Client: The target is a thioesterase from the Terrabacteria group, possibly just one domain of it.

Its sequence is: MTRTEPSEFVAATDFVVDELNAVSLRGHVQLGTNHHTPWGVVHGGLFTTIVESAASIGASFAVNEYGQFAVGVHNATDFLRPGSSGLALVEATALHQGRTQQLWEVIITDDASSKVLARGQLRLLLNPRI

The starting 73-residue minibinder is: DLSEALERAVELFREAKRNNPDVKRIGVPVRLEDGDMYEFVLENGKLRLYDADGSSPVPVDESLLREALRRIQ

Folding the sequences together gives this model.
């Protein structure tokens, strides 16, 4: 049985990829009340999920020509400033791209203030797509 | 060979657009016959080749680029 529909979980992040190449990805998310905890701030899990997605998309793109994709095996995300609303910019950068693993850094920044909301690293294993 | 490199890039561009429908810029690195690294960039519906640092466009046969772009879109 083939899975053909995107996950509602991933779609709920509202994360959008704007630019992509083999070593970097840029994107954004419009933060809103649908991302909040009951306390009126963005749930830290949103940032963790965006770190996972951005790094996974970037790493998988980088290895696609070799018939591979990347799967996260360790996500370390620091929540540095509470988010609430507005445009957040996402920048993922490859720190290491080896034969069997990659490491990516993802920084999420509030566009209006330029302050970093979250910073994460994702270590990924490379797997064949066949 | 430039033509073979572009053929590979076309497939990567198509897949990236399929997986990320709102993407505005996609870059594919390529090593050409002179041994140097370059990057094919698809941005705003246009396909160009840049040198390794991304600052200088590199001349490419326009008919080759147009055919590749047609296959991407």
């Amino acid at each position: 049985m083939t899975r053909t529909e995107p996950s509602e979980f991933v779609a709920a992040t509202d994360f959008v990829v704007d630019e992509l190449n083999a070593v970097s990805l840029r994107g954004h998310v419009q933060l809103g009340t649908n991302h909040h905890t009951p306390w009126g701030v963005v749930h830290g899990g949103l940032f963790t999920t965006i770190v996972e997605s951005a790094a996974s998309i970037g790493a998988s793109f980088a290895v696609n020509e070799y018939g591979q994709f990347a799967v996260g095996v360790h996500n370390a995300t620091d929540f540095l400033r509470p988010g609430s609303s507005g445009l957040a910019l996402v920048e993922a950068t490859a720190l290491h791209q080896g034969r069997t693993q990659q490491l990516w850094e993802v920084i999420i920044t509030d566009d209006a203030s330029s302050k970093v909301l979250a910073r994460g690293q994702l270590r990924l294993l490379l797997n064949p797509r066949i | 060979d430039l033509s073979e490199a572009l053929e590979r890039a076309v497939e990567l561009f198509r897949e990236a657009k399929r997986n990320n429908p709102d993407v505005k810029r996609i870059g594919v690195p390529v090593r050409l016959e002179d041994g140097d690294m370059y990057e094919f960039v698809l941005e705003n519906g246009k396909l160009r080749l840049y040198d390794a640092d991304g600052s200088s466009p590199v001349p490419v046969d326009e008919s080759l680029l147009r055919e590749a772009l047609r296959r991407i879109q």

Where is the site?

Consultant: It spans a target strand from V17 to N21, helix residues I57 and F61, and loop residues including A22, N64 and E65. All structures and binding outcomes here are computed, not measured. Mutations are always in the binder, and each variant is compared with the reference, the best design so far.

Client: Loop residue V23 rests on target E19. V23->Y: good idea or bad idea?

Consultant: Bad idea; predicted binding drops sharply. Tyrosine reaches target V17 and L20, but binder N20 and D22 lose their contacts. The ring probably crowds the loop.

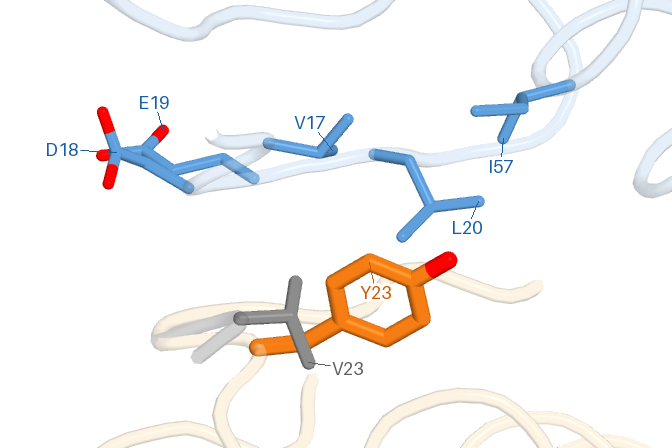
V23->Y near target V17 to L20, with old side chains gray, new ones orange and target residues blue. Here and below, any dashes link polar atoms that lie close in one sampled model; the description keeps to bonds found in a majority of the models.

Client: In that loop, N20 touches target V17. Could N20->Q give a tighter hold?

Consultant: No, the predicted hold stays similar. Glutamine also reaches target I57, while binder D22 loses target V16. A polar amide may gain little from such greasy neighbours.

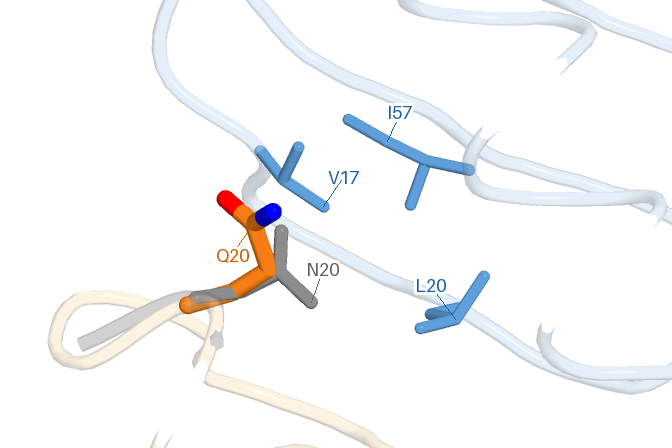
N20->Q beside target V17, L20 and I57.

Client: Tell me plainly whether E15->D, N20->W, R25->Q and I26->V help or harm. E15 hydrogen-bonds to target N64 and pairs with R129. In the binder's first strand, R25 makes backbone bonds to target D18 and L20, and I26 lies against F61.

Consultant: They harm predicted binding. Tryptophan adds target L20 and I57, and positions 25 and 26 keep their partners. But the shorter aspartate loses both polar links, and binder A16, D22 and V23 lose contacts. Either loss could matter.

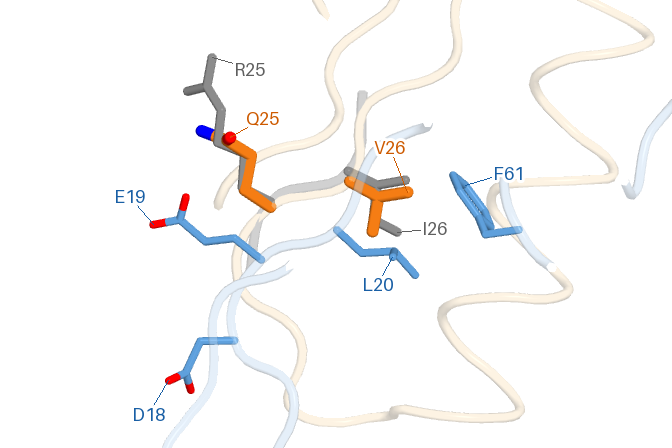
R25->Q and I26->V with target D18, E19, L20 and F61.

Client: Is combining N19->Q, D22->R, V60->A and S63->A a good idea? Only D22 has a steady contact, with target V16.

Consultant: Good idea; predicted affinity rises, and this becomes the reference. Arginine still touches target V16 and the others remain off the interface, so contacts don't explain the gain.

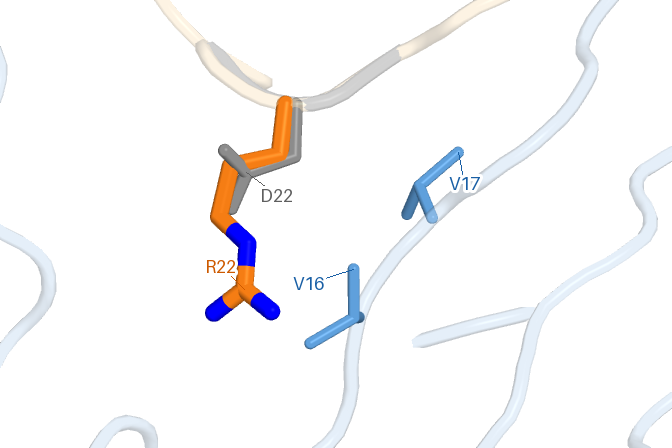
D22->R near target V16 and V17.

Client: Could P21->D, R22->S, V23->L and P29->I tighten the hold? P21 has no steady partner; the others meet target V16, E19 and A22, respectively.

Consultant: No, the modelled hold is much looser, and the binder sits differently. Positions 22 and 23 disengage, while I29 meets target T4, L20 and F61, with a backbone bond to L20. Removing two prolines may relax the shape that sets the pose.

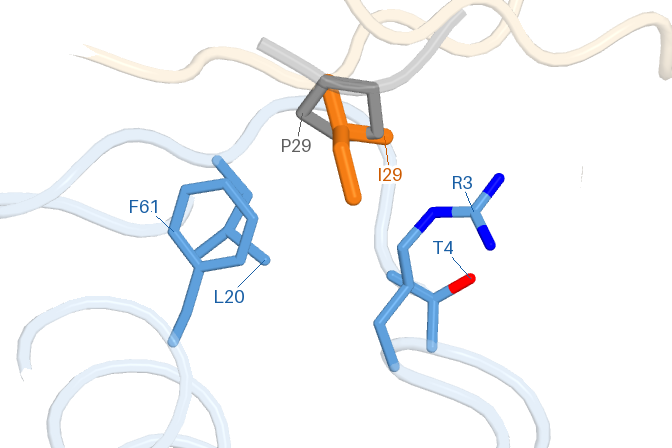
P29->I with target R3, T4, L20 and F61, the two binders overlaid.

Client: Do L12->M, V23->R, K24->F and G27->T help or harm? L12, in the first helix, touches target N64 and E65, and V23 touches E19. K24 and G27 make backbone bonds to target D18 and L20.

Consultant: They harm predicted binding badly, leaving no reliable docking arrangement. Bulkier residues might obstruct the strand pairing, but no single mutation can be blamed.

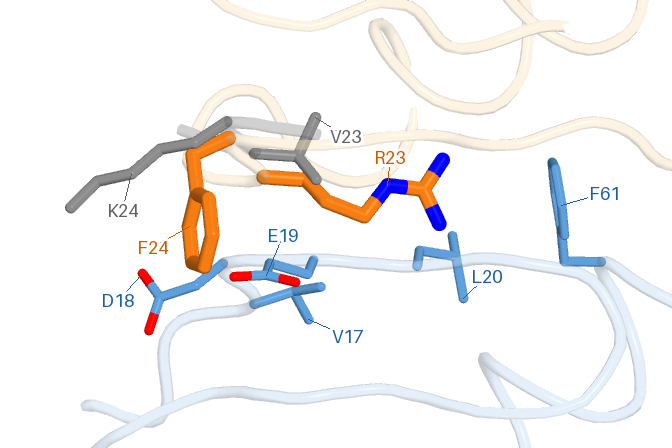
V23->R and K24->F overlaid on the reference pose, near target V17 to L20 and F61.

Client: Helix residue A16 sits against target F61. A16->V: good or bad idea?

Consultant: Bad idea; predicted binding drops. Valine adds target L20, and binder L12 and V28 gain F61, but contacts with target E65 and E19 vanish. The extra bulk may shift the helix.

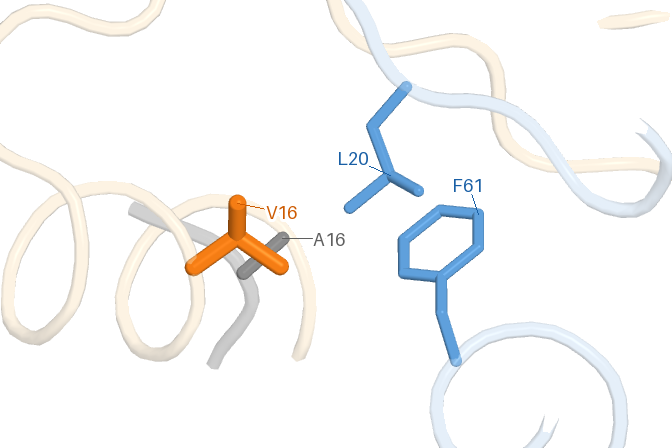
A16->V beside target L20 and F61.

Client: Could R18->Y, R22->F, I26->V and E39->N strengthen the grip? R18 grazes target T4, R22 meets V16, I26 meets F61, and E39, in the second strand, hydrogen-bonds to N21.

Consultant: No, the predicted grip is far weaker, with no dependable pose. Shortening E39 could cost its hydrogen bond, though that is only one candidate.

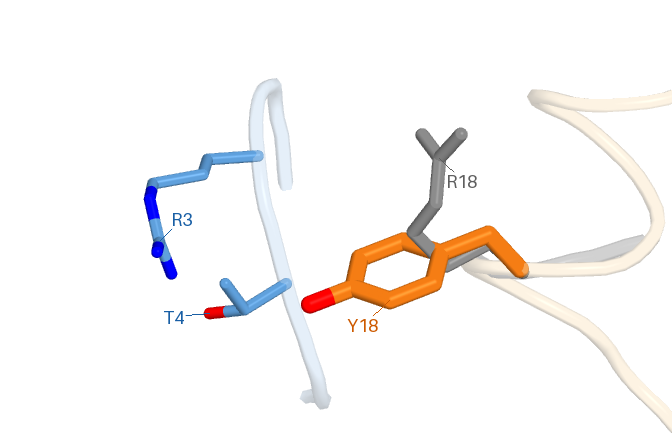
R18->Y near target R3 and T4.

Client: Plainly, do D1->S, L12->M, A16->V and I72->A help? L12 touches target N64 and E65, A16 touches F61, and the other two have no steady partners.

Consultant: They neither help nor harm in the prediction. M12 trades target E65 for F61, V16 again adds L20, and binder V23 loses E19. Something offsets the valine's cost, perhaps the flexible methionine.

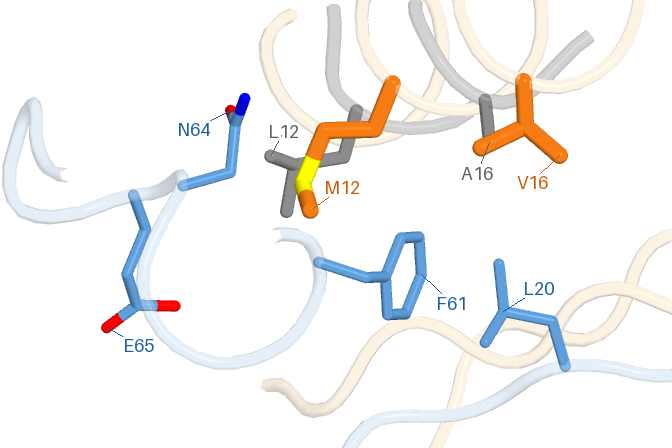
L12->M and A16->V with target L20, F61, N64 and E65.

Client: E15->D, R22->H, P29->A and E39->G: good or bad idea? E15 only brushes target N64 in this reference; the others contact V16, A22 and N21, respectively.

Consultant: Bad idea; predicted binding falls steeply, and the model cannot place the binder with confidence. Glycine cannot make E39's side-chain bond, and losing the proline may loosen the neighbouring strand.

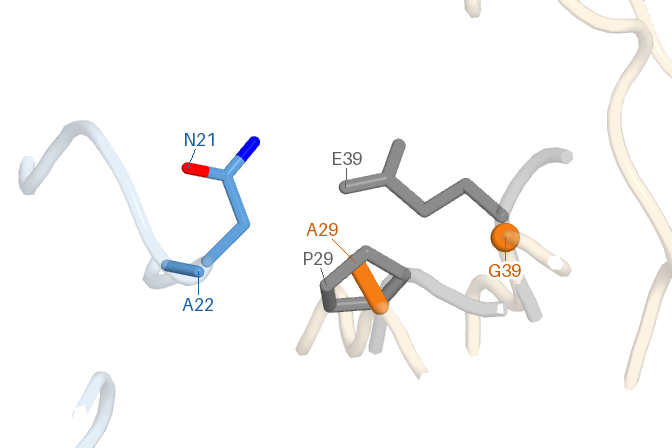
P29->A and E39->G overlaid on the reference pose, beside target N21 and A22.

Client: R25 lies against target E19 while its backbone bonds to D18 and L20. Could R25->F hold tighter?

Consultant: No, the predicted hold is far looser, with no trustworthy pose. Glutamine kept those contacts earlier, so I infer that a flexible polar side chain suits this acidic stretch better than a hydrophobic ring.

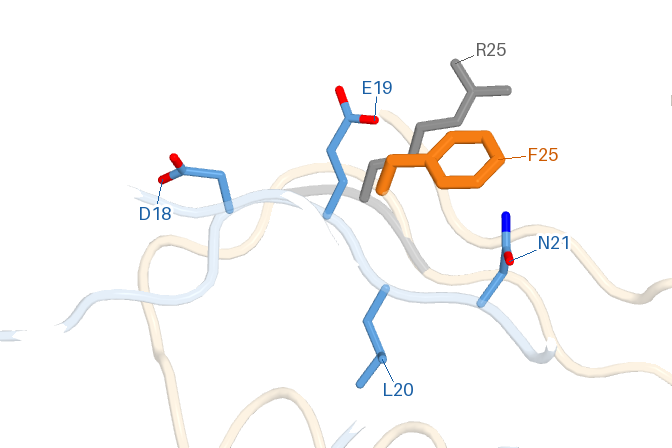
R25->F beside target D18, E19, L20 and N21.

Client: N20 still touches target V17. Does N20->F help or harm?

Consultant: It helps predicted binding and becomes the reference. Phenylalanine covers target V17, L20 and I57, although binder L12, A16 and V23 each lose a contact. Burying that hydrophobic patch probably pays. Tryptophan reached it too, but accompanying mutations obscure its effect.

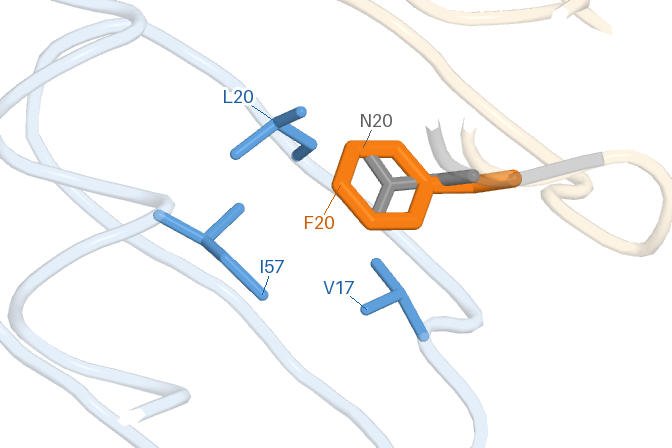
N20->F with target V17, L20 and I57.

Client: Are L12->M, E15->K, R22->K and I26->V a good idea? Here L12 and E15 engage target N64, E15 also pairs with R129, R22 meets V16, and I26 meets F61.

Consultant: Neither good nor bad; predicted binding holds steady. M12 adds target F61, and K22 and V26 keep their partners. K15 puts a positive charge near target R129, so that salt bridge seems dispensable, or its loss is compensated.

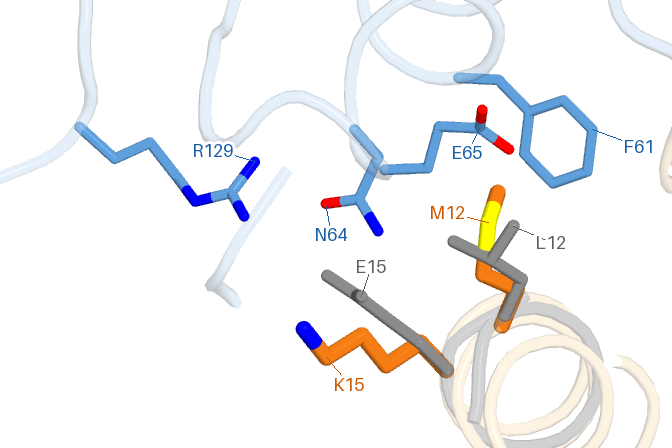
L12->M and E15->K with target F61, N64, E65 and R129.

Client: Could L12->I, A16->S, V23->E and I26->F tighten things? L12 touches target N64 and I26 touches F61. A16 just grazes F61, and V23 skims V17 to E19.

Consultant: No, the computed hold is much weaker, with no convincing placement. Glutamate near acidic target D18 and E19, or crowding at F61, could be responsible.

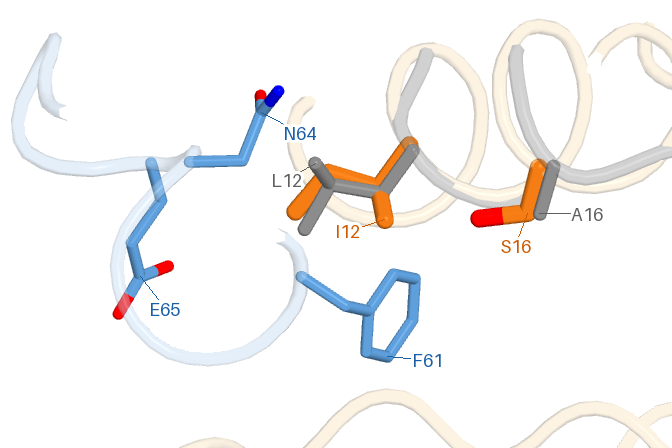
L12->I and A16->S overlaid on the reference pose, near target F61, N64 and E65.

Client: Tell me whether L2->F, R8->N, L12->Q and V23->I help or harm. L2 and R8 lack steady contacts, L12 meets target N64, and V23 skims the target strand.

Consultant: They help predicted binding, giving a new reference. N8 hydrogen-bonds to target E65 and Q12 to N64. I23 takes over target L20 from binder F20, binder K24 settles against D18, and F2 makes no steady contact. Amides plausibly suit this polar target loop, though the credit belongs to the set.

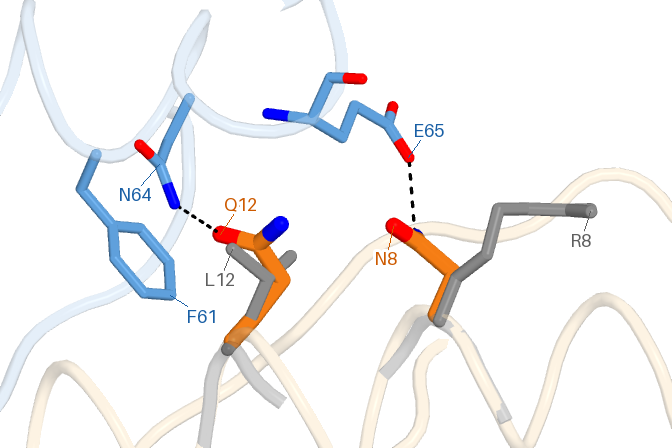
L12->Q and R8->N with target F61, N64 and E65.

Client: Q12->L, R18->N, F20->L and I26->M: good or bad idea? Q12 bonds to target N64, R18 has no steady partner, F20 covers V17 and I57, and I26 meets F61.

Consultant: Bad idea; predicted binding drops sharply. Position 12 loses its hydrogen bond, position 20 loses target I57, M26 only grazes L20 and F61, and N18 brushes R3 and T4. Binder A16 regains F61, but E39 lets go of target N21. These losses probably add up.

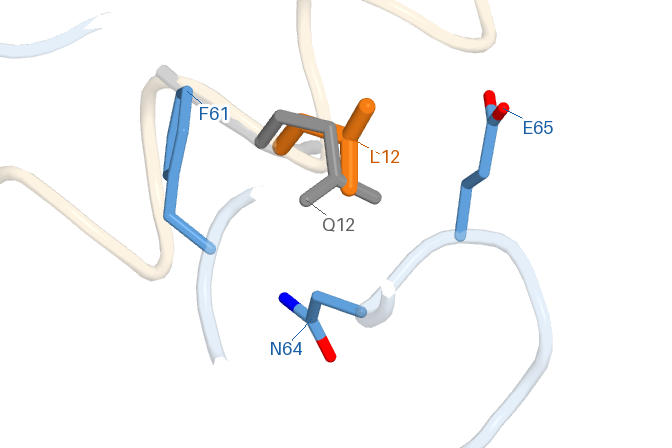
Q12->L beside target F61, N64 and E65.

Client: Which design comes out best?

Consultant: The one carrying L2->F, R8->N, L12->Q, N19->Q, N20->F, D22->R, V23->I, V60->A and S63->A. It is predicted to bind far better than the start, with a confidently modelled interface.

Its sequence is: DFSEALENAVEQFREAKRQFPRIKRIGVPVRLEDGDMYEFVLENGKLRLYDADGSSPVPADEALLREALRRIQ

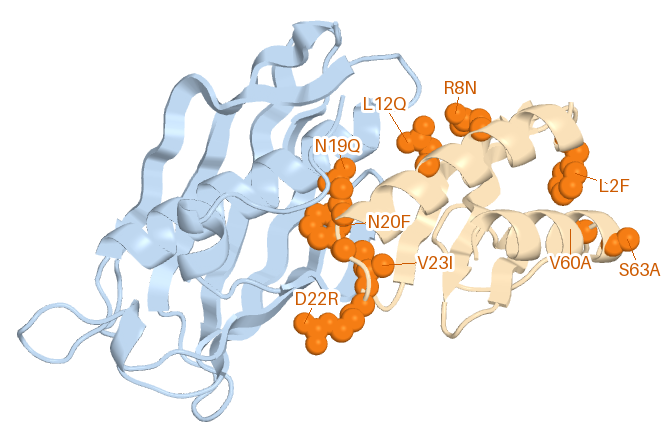
The final complex, target pale blue and binder pale orange, with side chains changed from the start as orange spheres.

Client: So what does this target want?

Consultant: The predictions favor strand pairing, with the backbone of binder K24, R25 and G27 bonded to target D18 and L20. Beside it they favor hydrophobic cover: phenylalanine at 20 on target V17 and I57, the one gain isolated by a single mutation, and isoleucines at 23 and 26 on target L20 and F61. Around the edges, binder N8, Q12, E15 and E39 supply hydrogen bonds to target E65, N64 and N21, while P29 rests on A22.

They disfavor tyrosine at 23, phenylalanine at 25 and, on its own, valine at 16. Replacing P29 or E39 also looks risky, though those mutations only appear in groups.